Editing a minibinder against a DRTGG domain-containing protein

The target is a DRTGG domain-containing protein from Spirochaetaceae.

Target sequence: MSKKTKRLLDLCNSLGLVTFGGSDEQMNAEIFHVMACDLMSDVLTVDHDGFLLITSLASDQVARTADIVGAAGIVLVNGKKPQPALQTLAGQLGIPLLGTDLPCYEFCLALGRVYSEPLQAET

Starting binder: HDKELKEEAIISYIEKADNRDLIDVFIILRDENLSDKVIKALLKKAIKYVKKDNDVKYVKAYAKIIKSYAKKRGNDEFEEVYEEIKEKLEKLEQ

The predicted pose of the binder on its target:
């Protein structure tokens, strides 16, 4: 992802994400990086705080991994709904949990456009 | 009886695990109440891979997960292993 940042709330609004949990304070987190991955062992290799974890996994290991690595939030793709254990643990850990109906590839493309759009200066 | 069978199955899996599988086990078990036997098995295997492996990726992953265990459990054993992993990581990143 580029070095440009967006707040998680801004991404949620721009991309029409469903919110399963997250306080207003947590939704103001700045997102510097994004990782789309279903292998939680690979997620642990990320060197950044403040990244958005994008995954199709709906189990509580996602929240546990996000907590260990310091992810700022979780987006579930493919219309996945979190298992009750995931929603509960993410809430306890203070990690925003969001969703989209888009498949992973299409969601990542849409997210990339949000980061790449210039200010409307020359219409 | 059921507890002991579950414990033996977990230990057997740990002993067969590669890096990916072992890290997944650490993630799954982080919030569980673990016996000393399971803790020893986890740490012994992790240390073996950290000493053997020159792939910075996996050493970083072990550092993160072991640090998380130390914080969650307040356990000196995990803190000692974390310090050992940090030393290895510093050498790899020179």
């Amino acid at each position: 992802m580029s070095k440009k940042t967006k707040r998680l709330l801004d991404l949620c609004n721009s991309l029409g994400l469903v919110t399963f949990g997250g306080s207003d304070e947590q939704m103001n987190a700045e997102i510097f990086h994004v990782m789309a991955c279903d292998l939680m062992s690979d997620v642990l290799t990320v060197d950044h705080d403040g990244f958005l974890l994008i995954t199709s996994l709906a189990s509580d290991q996602v929240a546990r991994t996000a907590d260990i690595v310091g992810a700022a939030g979780i987006v579930l793709v493919n219309g996945k709904k979190p298992q009750p254990a995931l929603q509960t643990l993410a809430g306890q850990l203070g990690i925003p949990l969001l969703g989209t109906d888009l498949p992973c590839y299409e969601f990542c493309l849409a997210l990339g456009r949000v980061y790449s759009e210039p200010l409307q200066a020359e219409t | 009886h059921d507890k002991e069978l579950k414990e033996e199955a977990i230990i057997s899996y740990i002993e067969k695990a590669d890096n990916r599988d072992l890290i997944d086990v650490f993630i799954i078990l982080r919030d569980e109440n673990l016996s000393d036997k399971v803790i020893k098995a986890l740490l012994k295997k992790a240390i073996k891979y950290v000493k053997k492996d020159n792939d910075v990726k996996y050493v970083k992953a072990y550092a993160k997960i072991i640090k998380s265990y130390a914080k969650k459990r307040g356990n000196d054993e995990f803190e000692e292993v974390y310090e050992e992993i940090k030393e290895k990581l510093e050498k790899l990143e020179q």

Every structure and binding outcome here is a prediction, with no measured affinity behind it.

Q: Trial 1 edits helix 4 of the binder: K to N at position 60, A to Y at position 61 and K to W at position 64. What happens?

A: The variant is a far poorer predicted binder than its parent, the starting design, and cannot be placed reliably on the target. In the parent, K60 forms a salt bridge with the target's D47, A61 rests on its L44, and K64 hydrogen-bonds to the backbone of its L44 and V46. Losing both lysines while adding two large rings may spoil this fit.

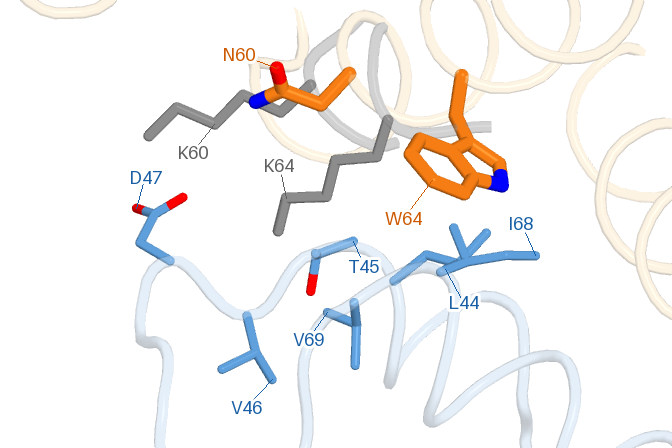
Binder edits K to W at position 64 and K to N at position 60, overlaid on the parent's pose near the target's L44, V46 and D47, with old side chains gray, new ones orange and target residues blue. In every panel, a dashed line is a polar contact in that particular model; some don't hold up in repeat predictions, and the text doesn't count them.

Q: Trial 2 changes D to N at position 24 and R to K at position 30, in helix 2, and K to D at position 72, in helix 4. How does it fare?

A: It is a poorer predicted binder. K30 still lies against the target's R64 and I68 but lacks arginine's salt bridge to the target's D67, perhaps because lysine reaches less far. The binder's I27 also stops packing against R64. N24 only grazes the target, and position 72 makes no lasting contact.

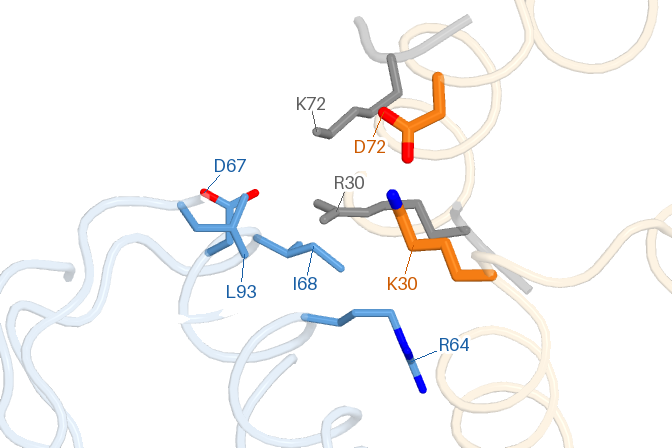
R to K at position 30 and K to D at position 72, with the target's R64, D67, I68 and L93.

Q: Trial 3 changes R to D at position 20, in helix 2, and A to S at position 63, in helix 4. What follows?

A: This is a far better predicted binder, and it becomes the parent. D20 keeps the packing on the target's L39 but trades arginine's salt bridge with D42 for a hydrogen bond to S41. The binder's K57 now hydrogen-bonds to S41 and packs against S41 and D42, although I27 loses its packing on the target's L44 and K60 its packing on D47. Removing the arginine plausibly makes room for K57. S63 has no stable contact, but neither edit is tested alone.

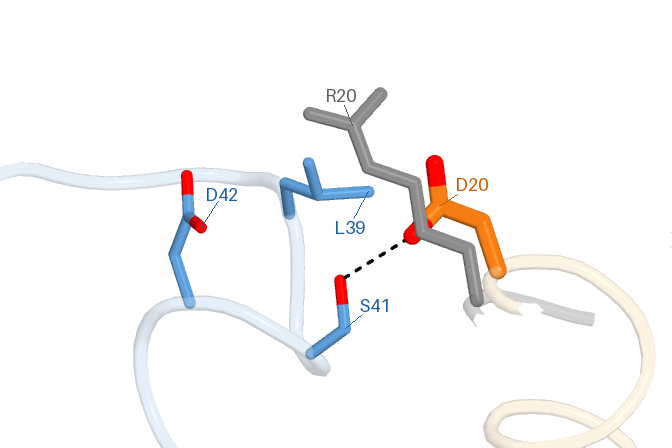
R to D at position 20, with the target's L39, S41 and D42.

Q: Trial 4 changes I to A at position 23 and I to W at position 27, in helix 2, and Y to R at position 58, in helix 4. What is the result?

A: A far poorer predicted binder results, with no dependable pose. The parent's I23 packs on the target's S41, which Y58 just brushes. Its I27 packs on the target's M40 and Q61 and hydrogen-bonds through its backbone to R64. Alanine may leave a gap where tryptophan adds too much bulk.

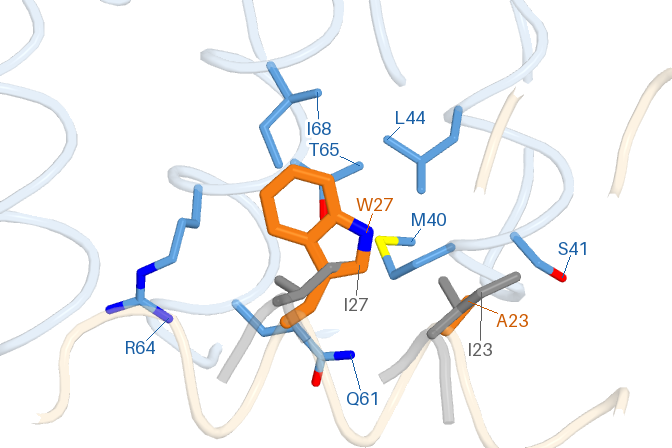
I to W at position 27 and I to A at position 23, overlaid on the parent's pose near the target's M40, S41, Q61 and R64.

Q: Trial 5 changes D to L at position 24 and I to Q at position 27. How does it compare?

A: It too is a far poorer predicted binder, and its placement is uncertain. The parent's D24 only skims the target's M40 and Q61, while I27 packs against both. Polar glutamine may be a poor substitute beside the greasy methionine, though L24 could also contribute.

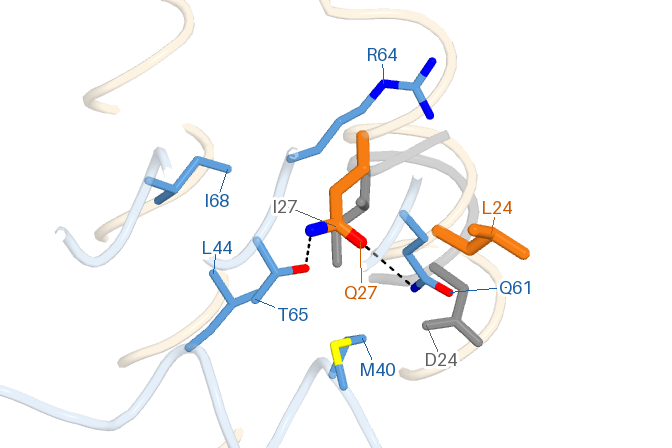
I to Q at position 27 and D to L at position 24, with the target's M40, Q61 and R64.

Q: What comes of trial 6, with I to M at position 23 and D to A at position 24?

A: The edits give a far poorer predicted binder. M23 reaches the target's L44 as well as S41, I27 regains L44, and A24 makes no lasting contact. However, the binder's D20 shifts its packing from the target's L39 to S41, and K57 loses its hydrogen bond and packing with S41. The extra hydrophobic contact apparently does not repay that disruption.

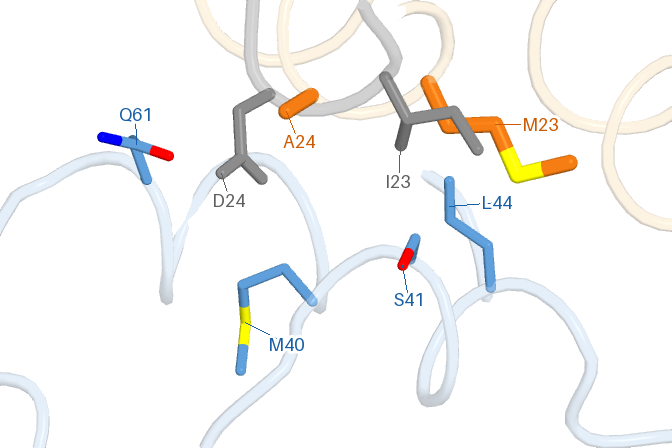
I to M at position 23 and D to A at position 24, with the target's M40, S41, L44 and Q61.

Q: Trial 7 changes S to E at position 12, in helix 1, and R to Y at position 30. What happens?

A: The variant is a poorer predicted binder. Y30 packs on the target's R64 without arginine's like charge, but gives up the salt bridge to D67 and the packing on I68, which probably matter more. The binder's Y58 gains packing on the target's S41, while K57 loses its hydrogen bond there. Position 12 stays off the interface.

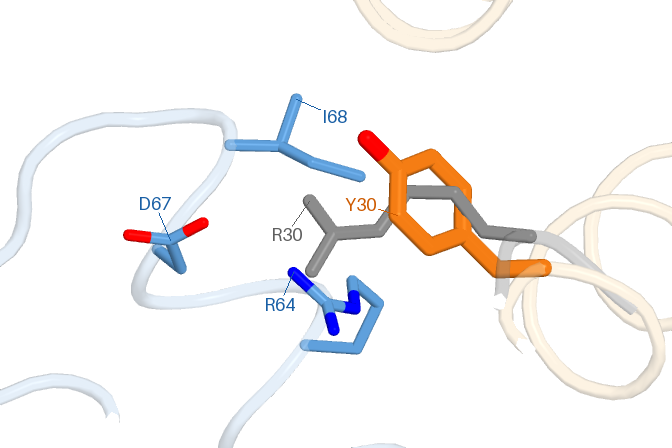
R to Y at position 30, with the target's R64, D67 and I68.

Q: Trial 8 changes D to N at position 24, D to H at position 31, in the loop after helix 2, and K to R at position 57, in helix 4. How does it do?

A: It comes out a far poorer predicted binder. R57 keeps lysine's salt bridge to the target's D42 but not its hydrogen bond to S41 or its packing on S41, D42 and T45, suggesting that charge alone is not enough. H31 offers the target's R64 a hydrogen bond in place of a salt bridge. N24 remains peripheral.

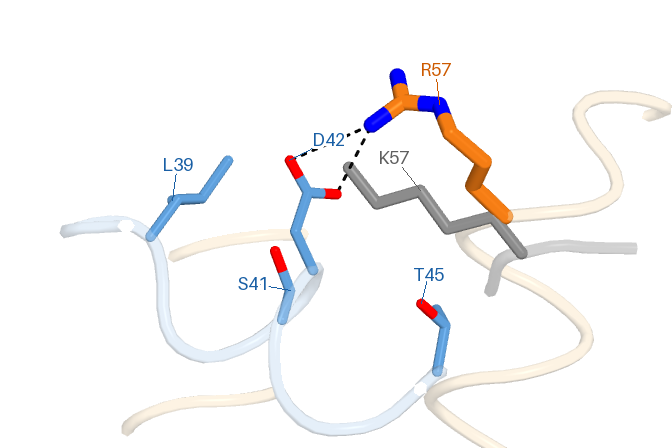
K to R at position 57, with the target's S41, D42 and T45.

Q: Trial 9 changes I to V at position 23 and, in helix 4, I to F at position 65. What is the outcome?

A: This is a far poorer predicted binder, without a trustworthy pose. In the parent, I23 meets the target's S41 and I65 meets its I68. Both replacements are hydrophobic, so size and shape are the likelier problem.

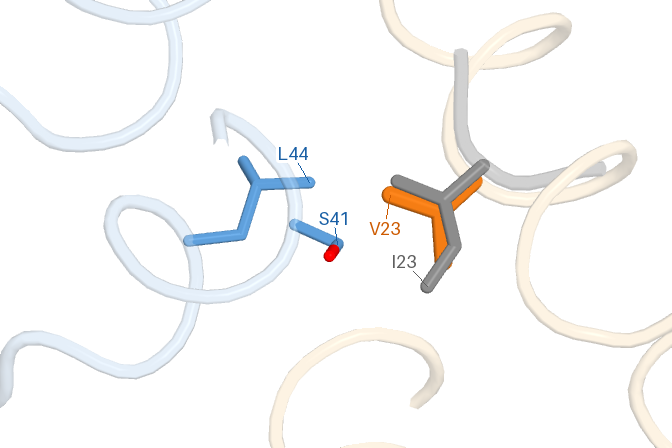
I to V at position 23, with the target's S41 and L44.

Q: Trial 10 changes I to L at position 28, in helix 2, and K to E at position 57. What follows?

A: The result is a far poorer predicted binder. E57 retains only the packing on the target's T45, losing lysine's bonds to S41 and D42. A negative charge near D42 is probably repelled. L28, like the isoleucine, hardly reaches the target's R64.

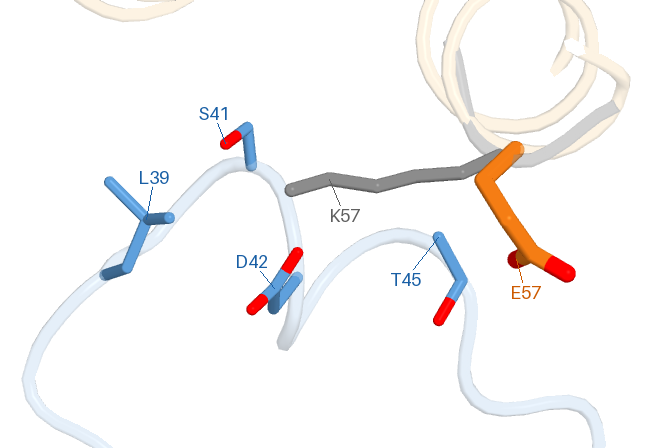
K to E at position 57, with the target's S41, D42 and T45.

Q: How does trial 11 fare, with I to V at position 27 and D to E at position 31?

A: Conservative as they are, the edits make a far poorer predicted binder. V27 keeps the packing on the target's Q61 and the backbone bond to R64 but no longer packs on M40. E31 lies against R64 without aspartate's salt bridge. Side-chain length seems to matter at one or both positions.

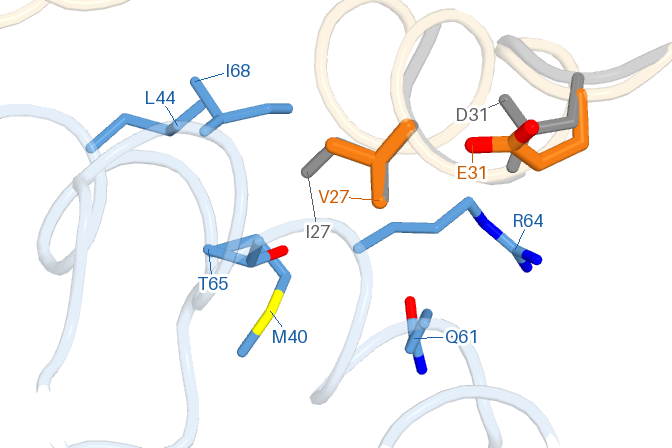
I to V at position 27 and D to E at position 31, with the target's M40, Q61 and R64.

Q: Trial 12 changes I to T at position 27 and K to S at position 60. What happens?

A: The variant is a far poorer predicted binder, and no reliable complex emerges. Threonine is smaller and more polar than the isoleucine that packs on the target's M40. Serine lacks the length and charge with which K60 lies along the target's T45 and pairs with D47. Either loss could be responsible.

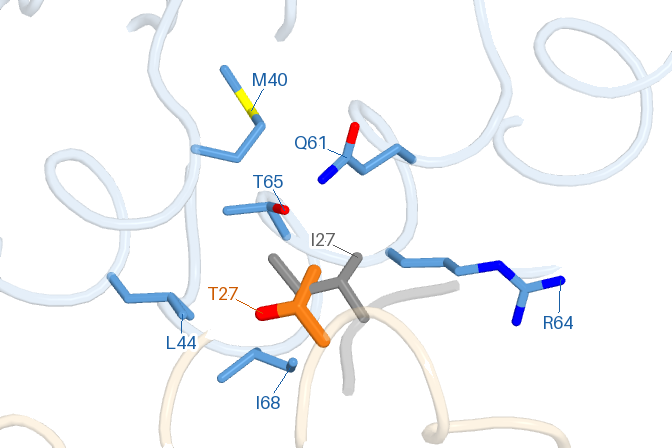
I to T at position 27, with the target's M40, Q61 and R64.

Q: Trial 13 changes R to F at position 30, K to I at position 57 and A to L at position 61. How does it compare?

A: Here is another far poorer predicted binder with an uncertain pose. Hydrophobic side chains cannot replace the salt bridges from R30 to the target's D67 and from K57 to its D42. Leucine may also crowd the target's L44, where the parent has a small alanine.

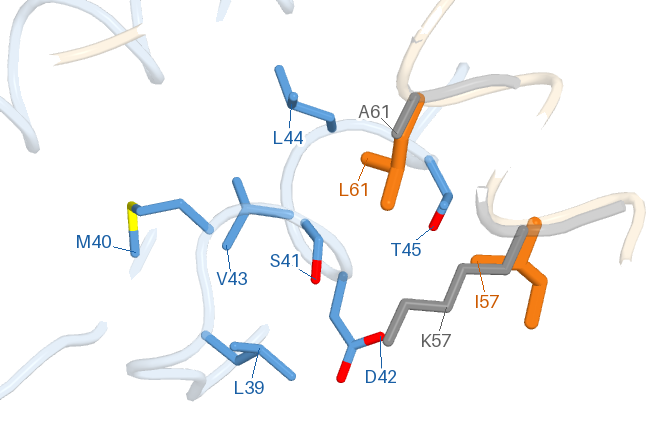
K to I at position 57 and A to L at position 61, overlaid on the parent's pose near the target's S41, D42, L44 and T45.

Q: Trial 14 changes I to N at position 23, I to Y at position 28 and R to Y at position 30. What is the result?

A: It is a far poorer predicted binder and cannot be positioned with confidence. The edits remove the isoleucine against the target's S41, put a ring near its R64 and take away the partner of its D67. Y30 still allows a pose in trial 7, so the other edits probably add to the damage.

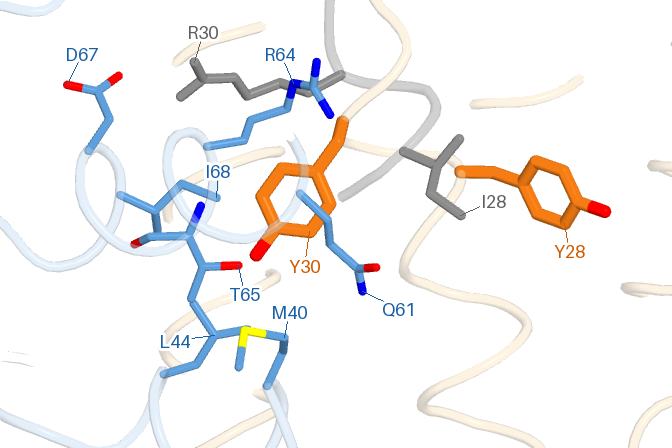
R to Y at position 30 and I to Y at position 28, overlaid on the parent's pose near the target's Q61, R64, D67 and I68.

Q: What about trial 15, with I to N at position 23 and K to H at position 57?

A: The pair yields a far poorer predicted binder, again lacking a credible pose. In the parent, both residues touch the target's S41. Asparagine replaces a hydrophobic side chain, and histidine, shorter than lysine and mostly uncharged, is probably a weak partner for the target's D42.

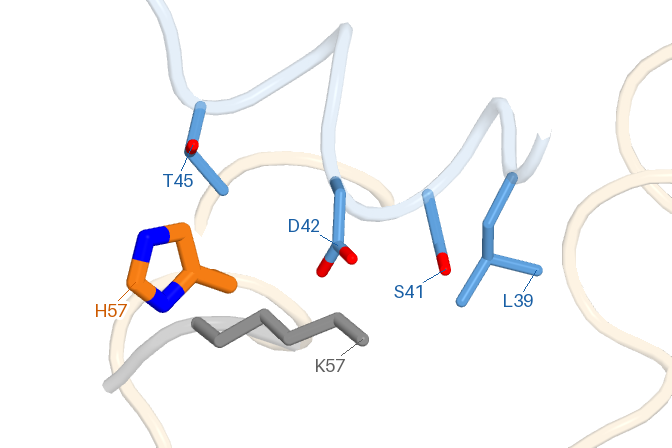
K to H at position 57, overlaid on the parent's pose near the target's S41, D42 and T45.

Q: Trial 16 changes I to A at position 28 and, in helix 4, I to V at position 65 and K to E at position 71. How does it do?

A: It is a better predicted binder and becomes the parent. Where I28 only brushes the target's R64, A28 hydrogen-bonds through its backbone to the target's Q61, as the binder's D24 now does too. V65 packs on the target's L44 instead of I68, and E71 has no stable contact. Smaller side chains may let the helices settle closer, but no single edit can be credited.

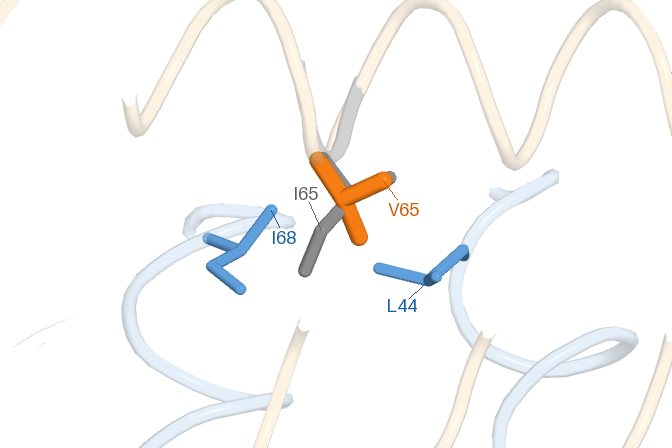
I to V at position 65, with the target's L44 and I68.

Q: Trial 17 changes K to R at position 6, in helix 1, and E to D at position 90, in helix 5. What follows?

A: The variant is about as good a predicted binder as the parent, which is kept. Both edits preserve charge, and neither position has a lasting contact with the target before or after.

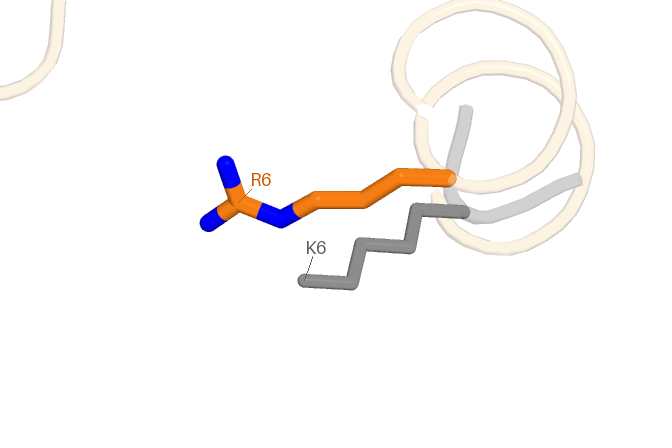
K to R at position 6, with no target residue near enough to draw.

The best design comes from trial 16 and also carries the edits of trial 3. It is a far better predicted binder than the start, with a confidently modelled interface.

Final binder: HDKELKEEAIISYIEKADNDDLIDVFIALRDENLSDKVIKALLKKAIKYVKKDNDVKYVKAYSKVIKSYAEKRGNDEFEEVYEEIKEKLEKLEQ

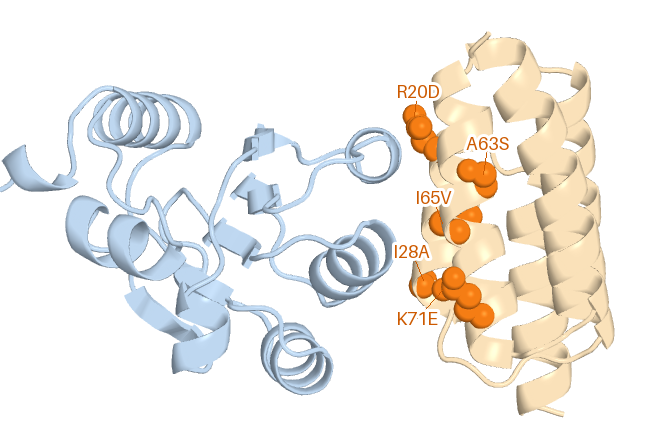
The final complex, with the target pale blue, the binder pale orange and side chains that differ from the start as orange spheres.

Every trial combines edits, so the preferences at single positions are inferences. On the binder's helix 2, the predictions favor aspartate at position 20, bonding to the target's S41, and isoleucines at 23 and 27, packing on its S41 and on its M40, Q61 and R64 respectively. A small alanine at 28 accompanies backbone bonds to the target's Q61. Arginine at 30 and aspartate at 31 pair with the target's D67 and R64.

On helix 4, the predictions favor lysine at 57 for the target's S41, D42 and T45, and lysines at 60 and 64 for its D47 and the nearby backbone. Compact alanine at 61 and valine at 65 sit against the target's L44, and serine at 68 meets its I68.

The predictions argue against bulky side chains at 28, 61 and 65, against giving up the salt bridges near the target's D42, D47, R64 and D67, and against replacing the binder's I23, I27 or K57, even with a close chemical relative.